# Fitting a helical minibinder to a YCII-related protein

The chemical problem at this site was how to cover a helix face where glycine, alanine and methionine lay among charged and polar side chains. Burying nonpolar surface is generally favorable, but burying a charge without a partner is costly. The target was a YCII-related domain-containing protein from a Chloroflexota bacterium, and the binder had 74 residues. All structures and effects here came from a prediction model rather than measurement, and real binding may differ.

Target sequence: MAKFLFLMLGLPGQPNAGDEQTQAYNRAWGEYMGSLAERGALESGTPLEPVAKAVSSGSVSDAKLGTPDIYGYMVVNAASLADATAIAREAPHIALGGSTIVRPCIELRR

Starting binder: GREREREREREIKELEEAIEEVKKIAKKLVKRKDPGALEKILKILRELVKLAVDLNSIQLMWRALKIIVYIKKN

Co-folded model of the target and the binder:
Amino acid sequence: MAKFLFLMLGLPGQPNAGDEQTQAYNRAWGEYMGSLAERGALESGTPLEPVAKAVSSGSVSDAKLGTPDIYGYMVVNAASLADATAIAREAPHIALGGSTIVRPCIELRR
Amino acid sequence: GREREREREREIKELEEAIEEVKKIAKKLVKRKDPGALEKILKILRELVKLAVDLNSIQLMWRALKIIVYIKKN
């Protein structure tokens, strides 16, 4: 098994609490994440707050999150990049116009 | 409303306590390597994830998810 970074990107409509469509979307995310965890595919992850800082040798400033915004990350265990991208395609935000960058983690050997 | 929000706060506290209890049990069961009991705990954890989502508690959702990850890694 190898590890893959998922950067969840997109313009998810900001969910309104109590909206039935928002509740269904959130349940789909819970089912997706729970299934990944139960399969041993979920290594780690967390949603991210919208605030960010950019740090360089000469400055610290507020960062724009870019376009599209990054709102979460995961590290996923999969046998190949193809398997990882199949997993990423299943996420609920994809059908709504969101996207995920899937990038292999370097396997560190010592 | 306010009554709705108080009910949600009670439900979140109850869910937090349930997750913590299940975490303790899961740690014990992983050490004993009891696959039948671990399967039952995984089912309970999936329900706790669903409840956390229904309560709009992303923190509790992730706490339950992390216990599942722990079980699968050990």
């Amino acid at each position: 098994m190898a590890k893959f970074l998922f950067l969840m990107l997109g313009l998810p409509g900001q969910p309104n609490a109590g909206d039935e469509q928002t509740q269904a979307y959130n349940r789909a995310w819970g089912e997706y994440m729970g299934s990944l965890a139960e399969r041993g595919a979920l290594e780690s992850g967390t949603p991210l707050e919208p605030v960010a800082k950019a740090v360089s040798s000469g400055s610290v400033s507020d960062a724009k999150l870019g376009t599209p915004d990054i709102y979460g990350y995961m590290v996923v265990n999969a046998a190949s990049l193809a398997d990882a991208t199949a997993i990423a395609r299943e996420a609920p935000h994809i059908a709504l116009g969101g996207s995920t960058i899937v990038r292999p983690c370097i396997e560190l050997r010592r | 409303g306010r009554e709705r929000e108080r009910e949600r706060e009670r439900e979140i506290k109850e869910l937090e306590e349930a997750i913590e209890e299940v975490k303790k049990i899961a740690k014990k069961l992983v050490k004993r390597k009891d696959p039948g009991a671990l399967e039952k705990i995984l089912k309970i954890l999936r329900e706790l994830v669903k409840l956390a989502v229904d309560l709009n508690s992303i923190q509790l959702m992730w706490r339950a998810l992390k216990i599942i990850v722990y079980i699968k890694k050990n």

Each variant was built on the best design so far, called the working design, and compared with it.

## Along the target's central helix

The first variant combined V53I and D54W in binder helix 2. Val53 had rested against the target's Asn26 and Arg27, and Asp54 had formed a salt bridge with that arginine. The result was a large predicted loss, and the changes were dropped. No reliable placement of the binder emerged; two bulkier neighbors may have crowded the target helix.

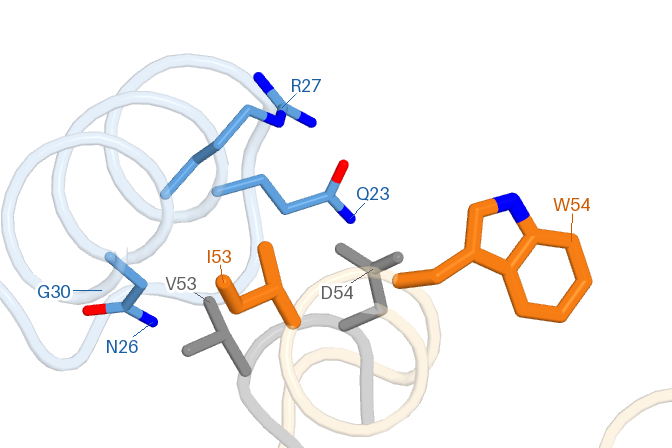
V53I and D54W near target Gln23, Asn26, Arg27 and Gly30, with old side chains gray, new ones orange and target residues blue. These views use one predicted model apiece and draw its polar contacts as dashes; the discussion ignores those that don't recur across predictions.

V49Q and L65S replaced a valine lying over the target's Gly30 and a helix 3 leucine lying on its Met33. This variant scored far below the working design and was discarded. The model could not settle on a complex, plausibly because two nonpolar contacts had turned polar at once.

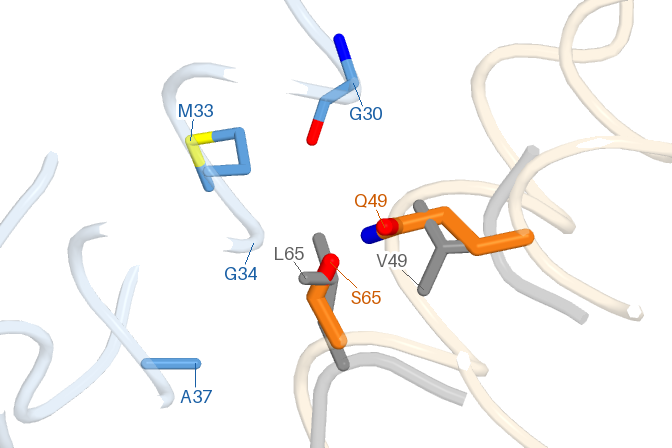
V49Q and L65S beside target Gly30, Met33, Gly34 and Ala37.

V49I and D54G revisited the valine over target Gly30 and the aspartate paired with target Arg27. The pair was predicted to be neutral and was not kept. Ile49 still covered Gly30, while Gly54 only grazed the target's Gln23. The Arg27 salt bridge disappeared, as did one from binder Arg46 to target Glu31, suggesting that neither was essential.

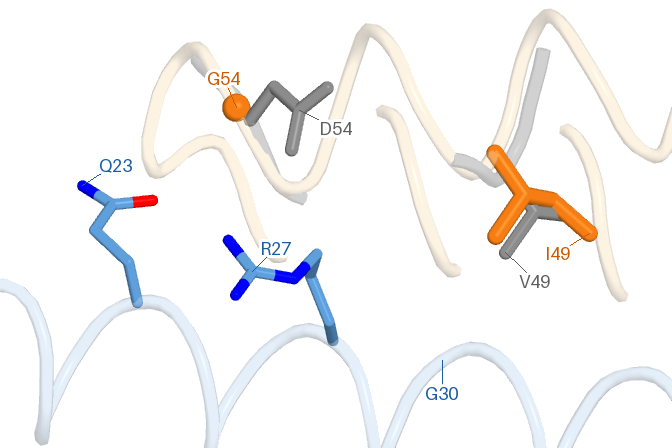
V49I and D54G with target Gln23, Arg27 and Gly30.

Next came V53A and N56E. Val53 sat against the target's Asn26 and Arg27, while Asn56, in the loop between helices 2 and 3, brushed its Gln23 and Asn26. The combination was predicted to be beneficial and became the working design. Ala53 kept both contacts with less bulk, and Glu56 reached target Ala17 and hydrogen bonded to the backbone of Gly18. Either a closer fit or the added reach could have been responsible.

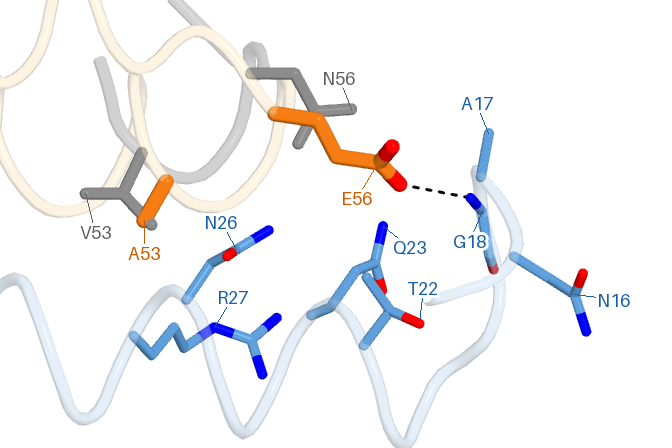
V53A and N56E among target Ala17, Gly18, Gln23, Asn26 and Arg27.

## The Met33 patch and its flanks

L65I altered only the binder's leucine on target Met33. It scored above the working design and was carried forward. Ile65 touched the same methionine, so the contacts alone did not explain the gain. Branching closer to the backbone may have suited this shallow surface.

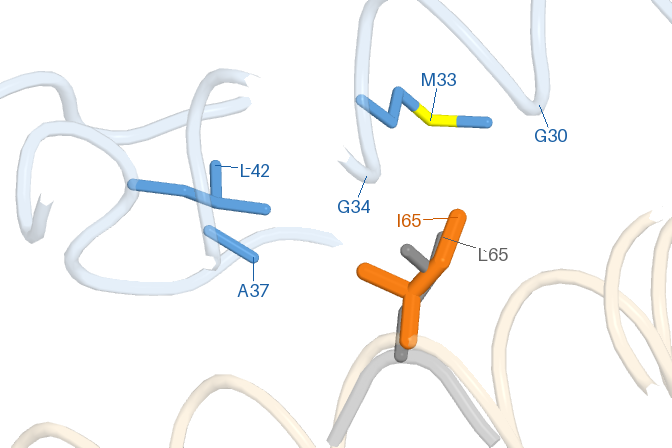
L65I facing target Gly30, Met33, Gly34, Ala37 and Leu42.

A53G and M61L changed the alanine against target Asn26 and Arg27 and a helix 3 methionine against Asn26 and Gly30. Together they were expected to hurt, and neither was retained. Gly53 barely reached the target, and Leu61 traded Asn26 for Met33 while keeping Gly30. Glycine may have left a gap or loosened the helix, though the leucine could also have contributed.

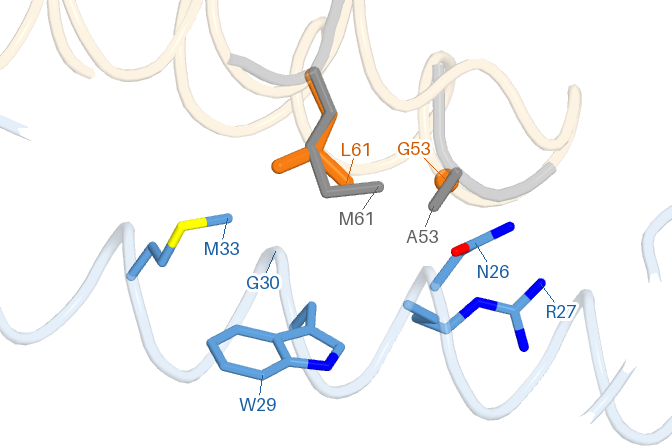
A53G and M61L near target Asn26, Arg27, Gly30 and Met33.

D54H was paired with E56L. Asp54 held its salt bridge to target Arg27 and a backbone hydrogen bond to Gln23; Glu56, as now modelled, only skimmed target Gln23 and Asn26. The variant scored below the working design and was set aside. His54 kept the hydrogen bond but lost the bridge, and Leu56 settled on target Thr22 and Gln23. Since the bridge had been expendable earlier, histidine itself may have fitted poorly.

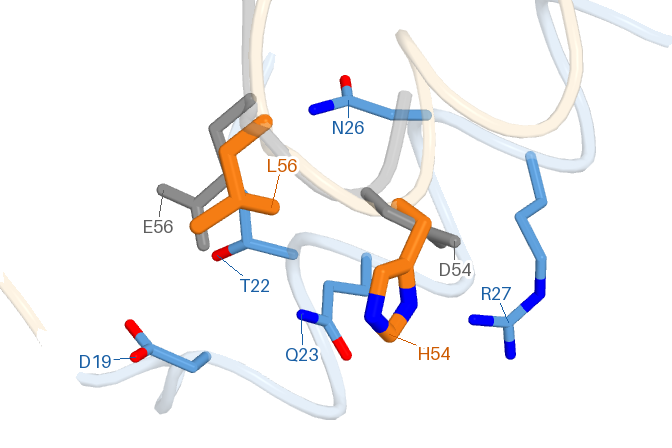
D54H and E56L with target Thr22, Gln23, Asn26 and Arg27.

I65L restored leucine on target Met33, while K73N replaced the lysine that made a salt bridge and a backbone hydrogen bond with target Glu43. This was predicted to be deleterious, so the working design stood. Leu65 still met Met33, but Asn73 scarcely reached Glu43. Undoing the earlier gain at position 65 could have been enough, leaving the lysine's value uncertain.

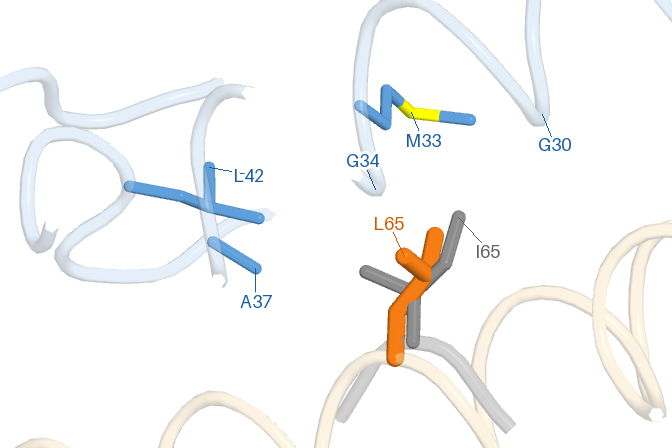
I65L beside target Met33, Ala37 and Leu42.

I65H and K73Y put rings in place of the same isoleucine on target Met33 and lysine at target Glu43. The predicted loss was large, and both were rejected. No dependable complex was obtained. A polar imidazole probably suited the methionine patch poorly, although the lysine's salt bridge had been removed too.

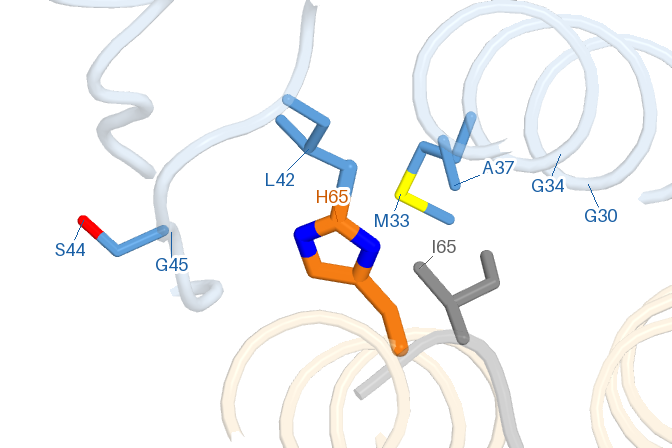
I65H near target Met33, Ala37, Leu42 and Gly45.

I65Y then changed the binder's contact with target Met33 on its own. It was predicted to be severely damaging and was not adopted. The binder again lacked a credible placement, this time from one substitution. The likely reason was that a broad, hydroxyl-bearing ring could not fit where a compact aliphatic side chain had.

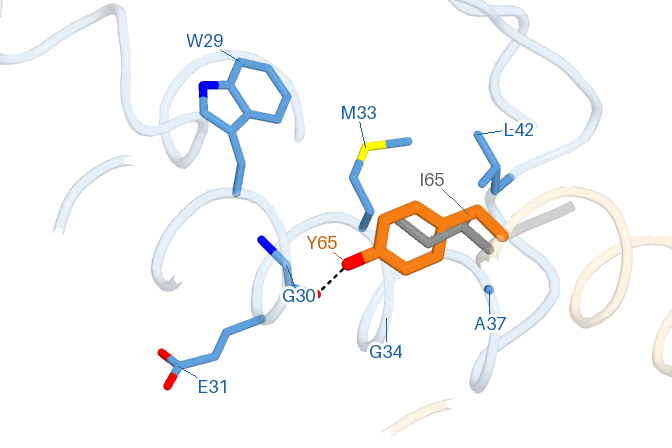
I65Y with target Gly30, Met33, Gly34, Ala37 and Leu42.

## The loop and the strand edge

E56L returned alongside W62M. Glu56 lightly touched the target's Gln23 and Asn26, whereas Trp62 spread across its Met33, Leu42, Gly45, Thr46 and Pro47. The pair was predicted to be advantageous and entered the working design. Leu56 lay on target Thr22 and Gln23, and Met62 kept only Met33 and Pro47, so broader coverage had not guaranteed a better result. Flexible methionine may have let the helix seat more comfortably. Because Leu56 had also appeared in a losing pair, its own contribution remained unclear.

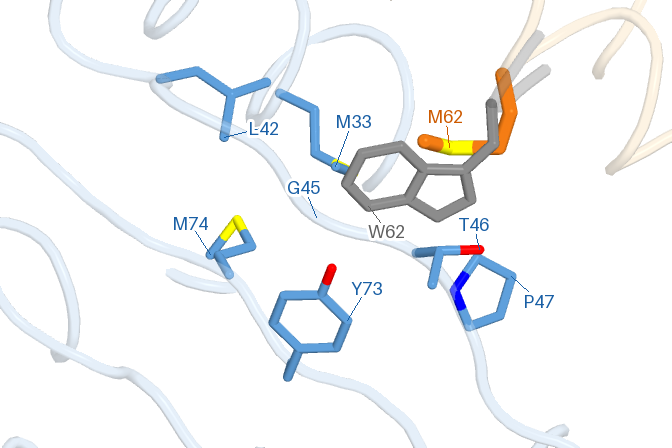
W62M beside target Met33, Leu42, Gly45, Thr46 and Pro47.

D54I and V69I replaced the aspartate bound to target Gln23 and Arg27 and the valine on target Ala37 and Leu42. They were predicted to be tolerated, with no gain to carry forward. Ile54 retained the backbone bond to Gln23 without the salt bridge, and Ile69 touched Leu42 but not Ala37. Once more, the charge at position 54 seemed optional.

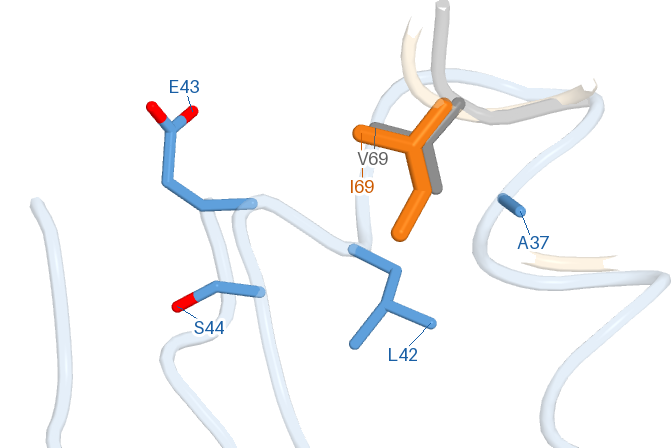
V69I near target Ala37, Leu42, Glu43 and Ser44.

## The binder's periphery and the target's charged rim

G1S and G36K changed glycines at the binder's N terminus and in helix 2, neither in steady contact with the target. The variant scored level with the working design, which stayed in place. The new residues made no lasting contact either, probably explaining the lack of effect.

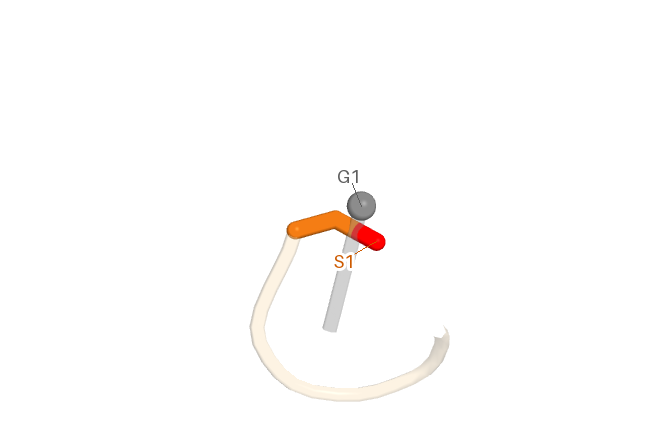
G1S, with no target residue close enough to draw.

K50L and Q59R followed. Lys50 by now only grazed target Arg27, though it had paired with Glu31 in the starting design, and Gln59 had no stable partner. The changes were expected to help, and both were kept. Leu50 packed against the target's Arg27 and Glu31, while Arg59 remained out of contact. Leucine could plausibly cover the nonpolar stems of those charged residues without bringing a positive charge near the arginine. It was the likelier contributor, but was never tested alone.

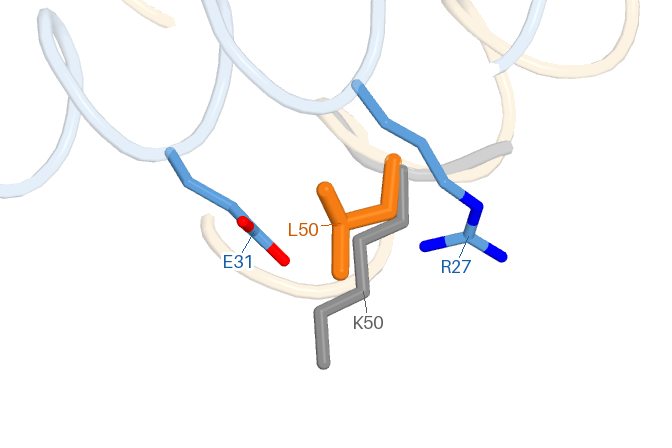
K50L against target Arg27 and Glu31.

M61L and I65H altered the binder's methionine over target Gly30 and isoleucine on target Met33. This variant fell far below the working design and was abandoned. No trustworthy complex was predicted. Both changes had appeared in earlier losses, but the resemblance to the other ring substitutions at position 65 pointed toward histidine.

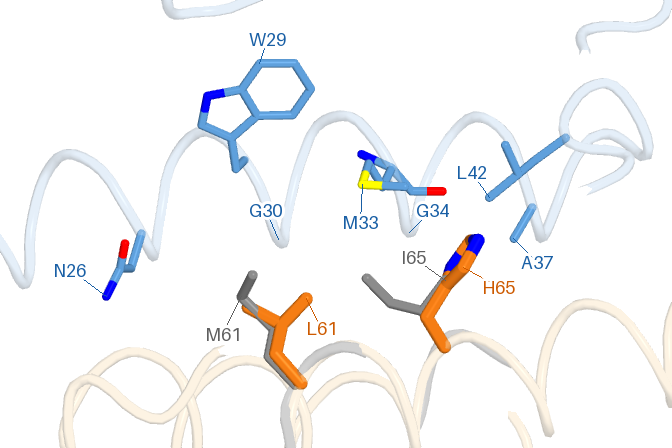
M61L and I65H laid onto the earlier design's pose, near target Asn26, Gly30, Met33 and Ala37.

K23E reversed a charge in binder helix 1, where the lysine had no steady target contact. It was predicted to be neutral and was left out. Glu23 found no partner either, so this charge apparently mattered little to the interface.

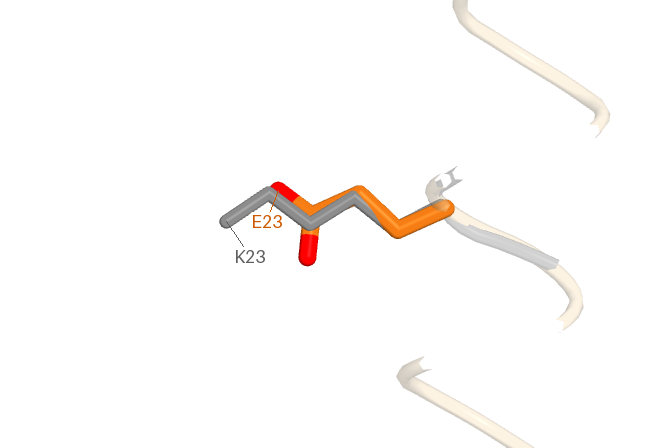
K23E, with no target residue near enough to show.

I41V shortened a helix 2 isoleucine that did not consistently touch the target. There was no predicted gain or loss, and isoleucine stayed. Val41 was likewise out of contact, and the binder seemed to absorb the missing methyl group.

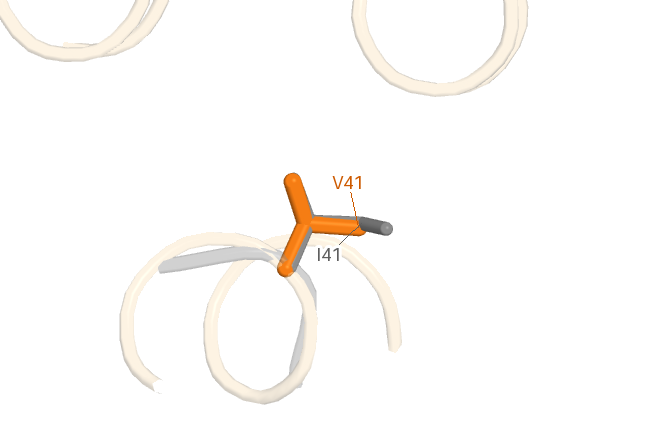
I41V, with no target residue within drawing range.

## The two ends of the contact surface

A53G and V69G removed the side chains resting on target Asn26 and Arg27 at one end and Ala37 and Leu42 at the other. The pair was predicted to be deleterious and was discarded. Gly53 only brushed target Gln23 and Asn26, and Gly69 hardly met Ala37. Lost packing and more flexible helices were both plausible causes, with neither change isolated.

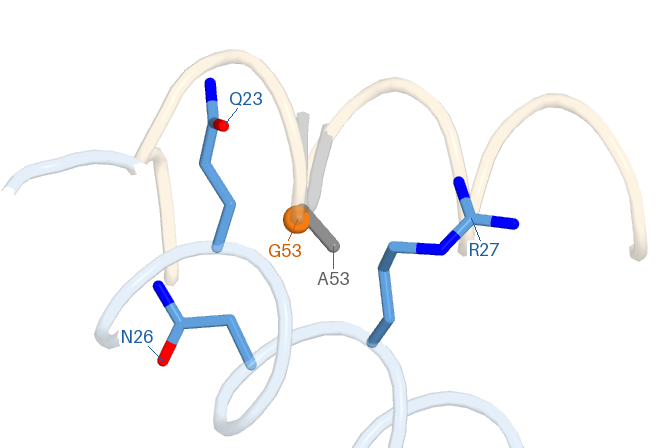
A53G facing target Gln23, Asn26 and Arg27.

I58N and M61E made two helix 3 residues polar: the isoleucine on target Asn26 and Pro47, and the methionine over target Gly30. The variant scored about the same as the working design and did not replace it. Asn58 kept only faint contact, while Glu61 hydrogen bonded to the backbone of Gly30. That bond may have offset the lost packing.

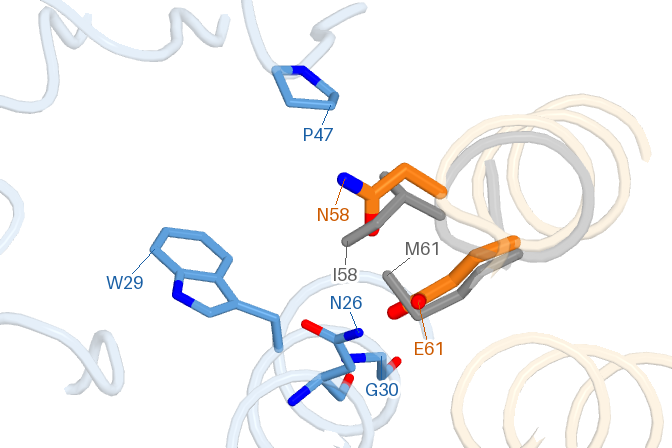
I58N and M61E with target Asn26, Trp29, Gly30 and Pro47.

## The whole interface

The best design overall carried K50L, V53A, N56L, Q59R, W62M and L65I. It scored far above the start, and its interface was predicted with confidence.

Final binder: GREREREREREIKELEEAIEEVKKIAKKLVKRKDPGALEKILKILRELVLLAADLLSIRLMMRAIKIIVYIKKN

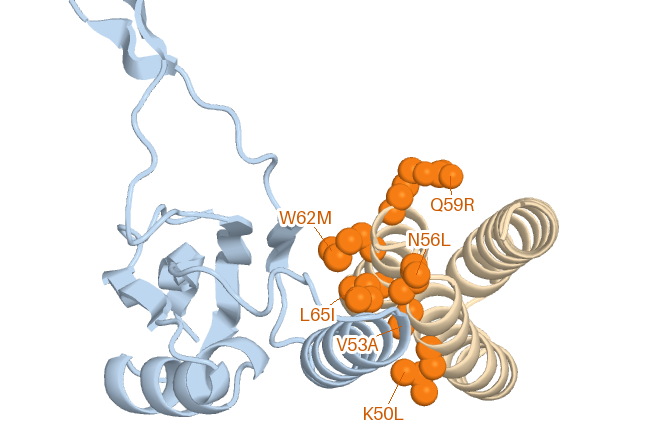
The final complex, with the target pale blue, the binder pale orange and side chains that differ from the start as orange spheres.

The predictions favored compact nonpolar side chains along the target's central helix. The clearest preference was at binder position 65, where isoleucine on target Met33 outscored leucine. Around it, the favored design placed Val49 and Met61 over target Gly30, Met62 on Met33 and Pro47, and Ile68 and Val69 by Ala37. With support only from paired changes, the predictions also favored a small alanine at 53 against target Asn26 and Arg27, leucine at 50 across Arg27 and Glu31, and leucine at 56 by Thr22 and Gln23.

Modelled salt bridges lined the rim, joining binder Arg8, Arg46, Asp54 and Lys73 to target Asp19, Glu38, Arg27 and Glu43, respectively. The one from Asp54 appeared dispensable, and positions 58 and 61 accepted polar residues together. The predictions argued most directly against tyrosine at 65. Histidine or serine there, glycine at 53 and rings at 54 also looked worth avoiding, since they appeared only in losing combinations.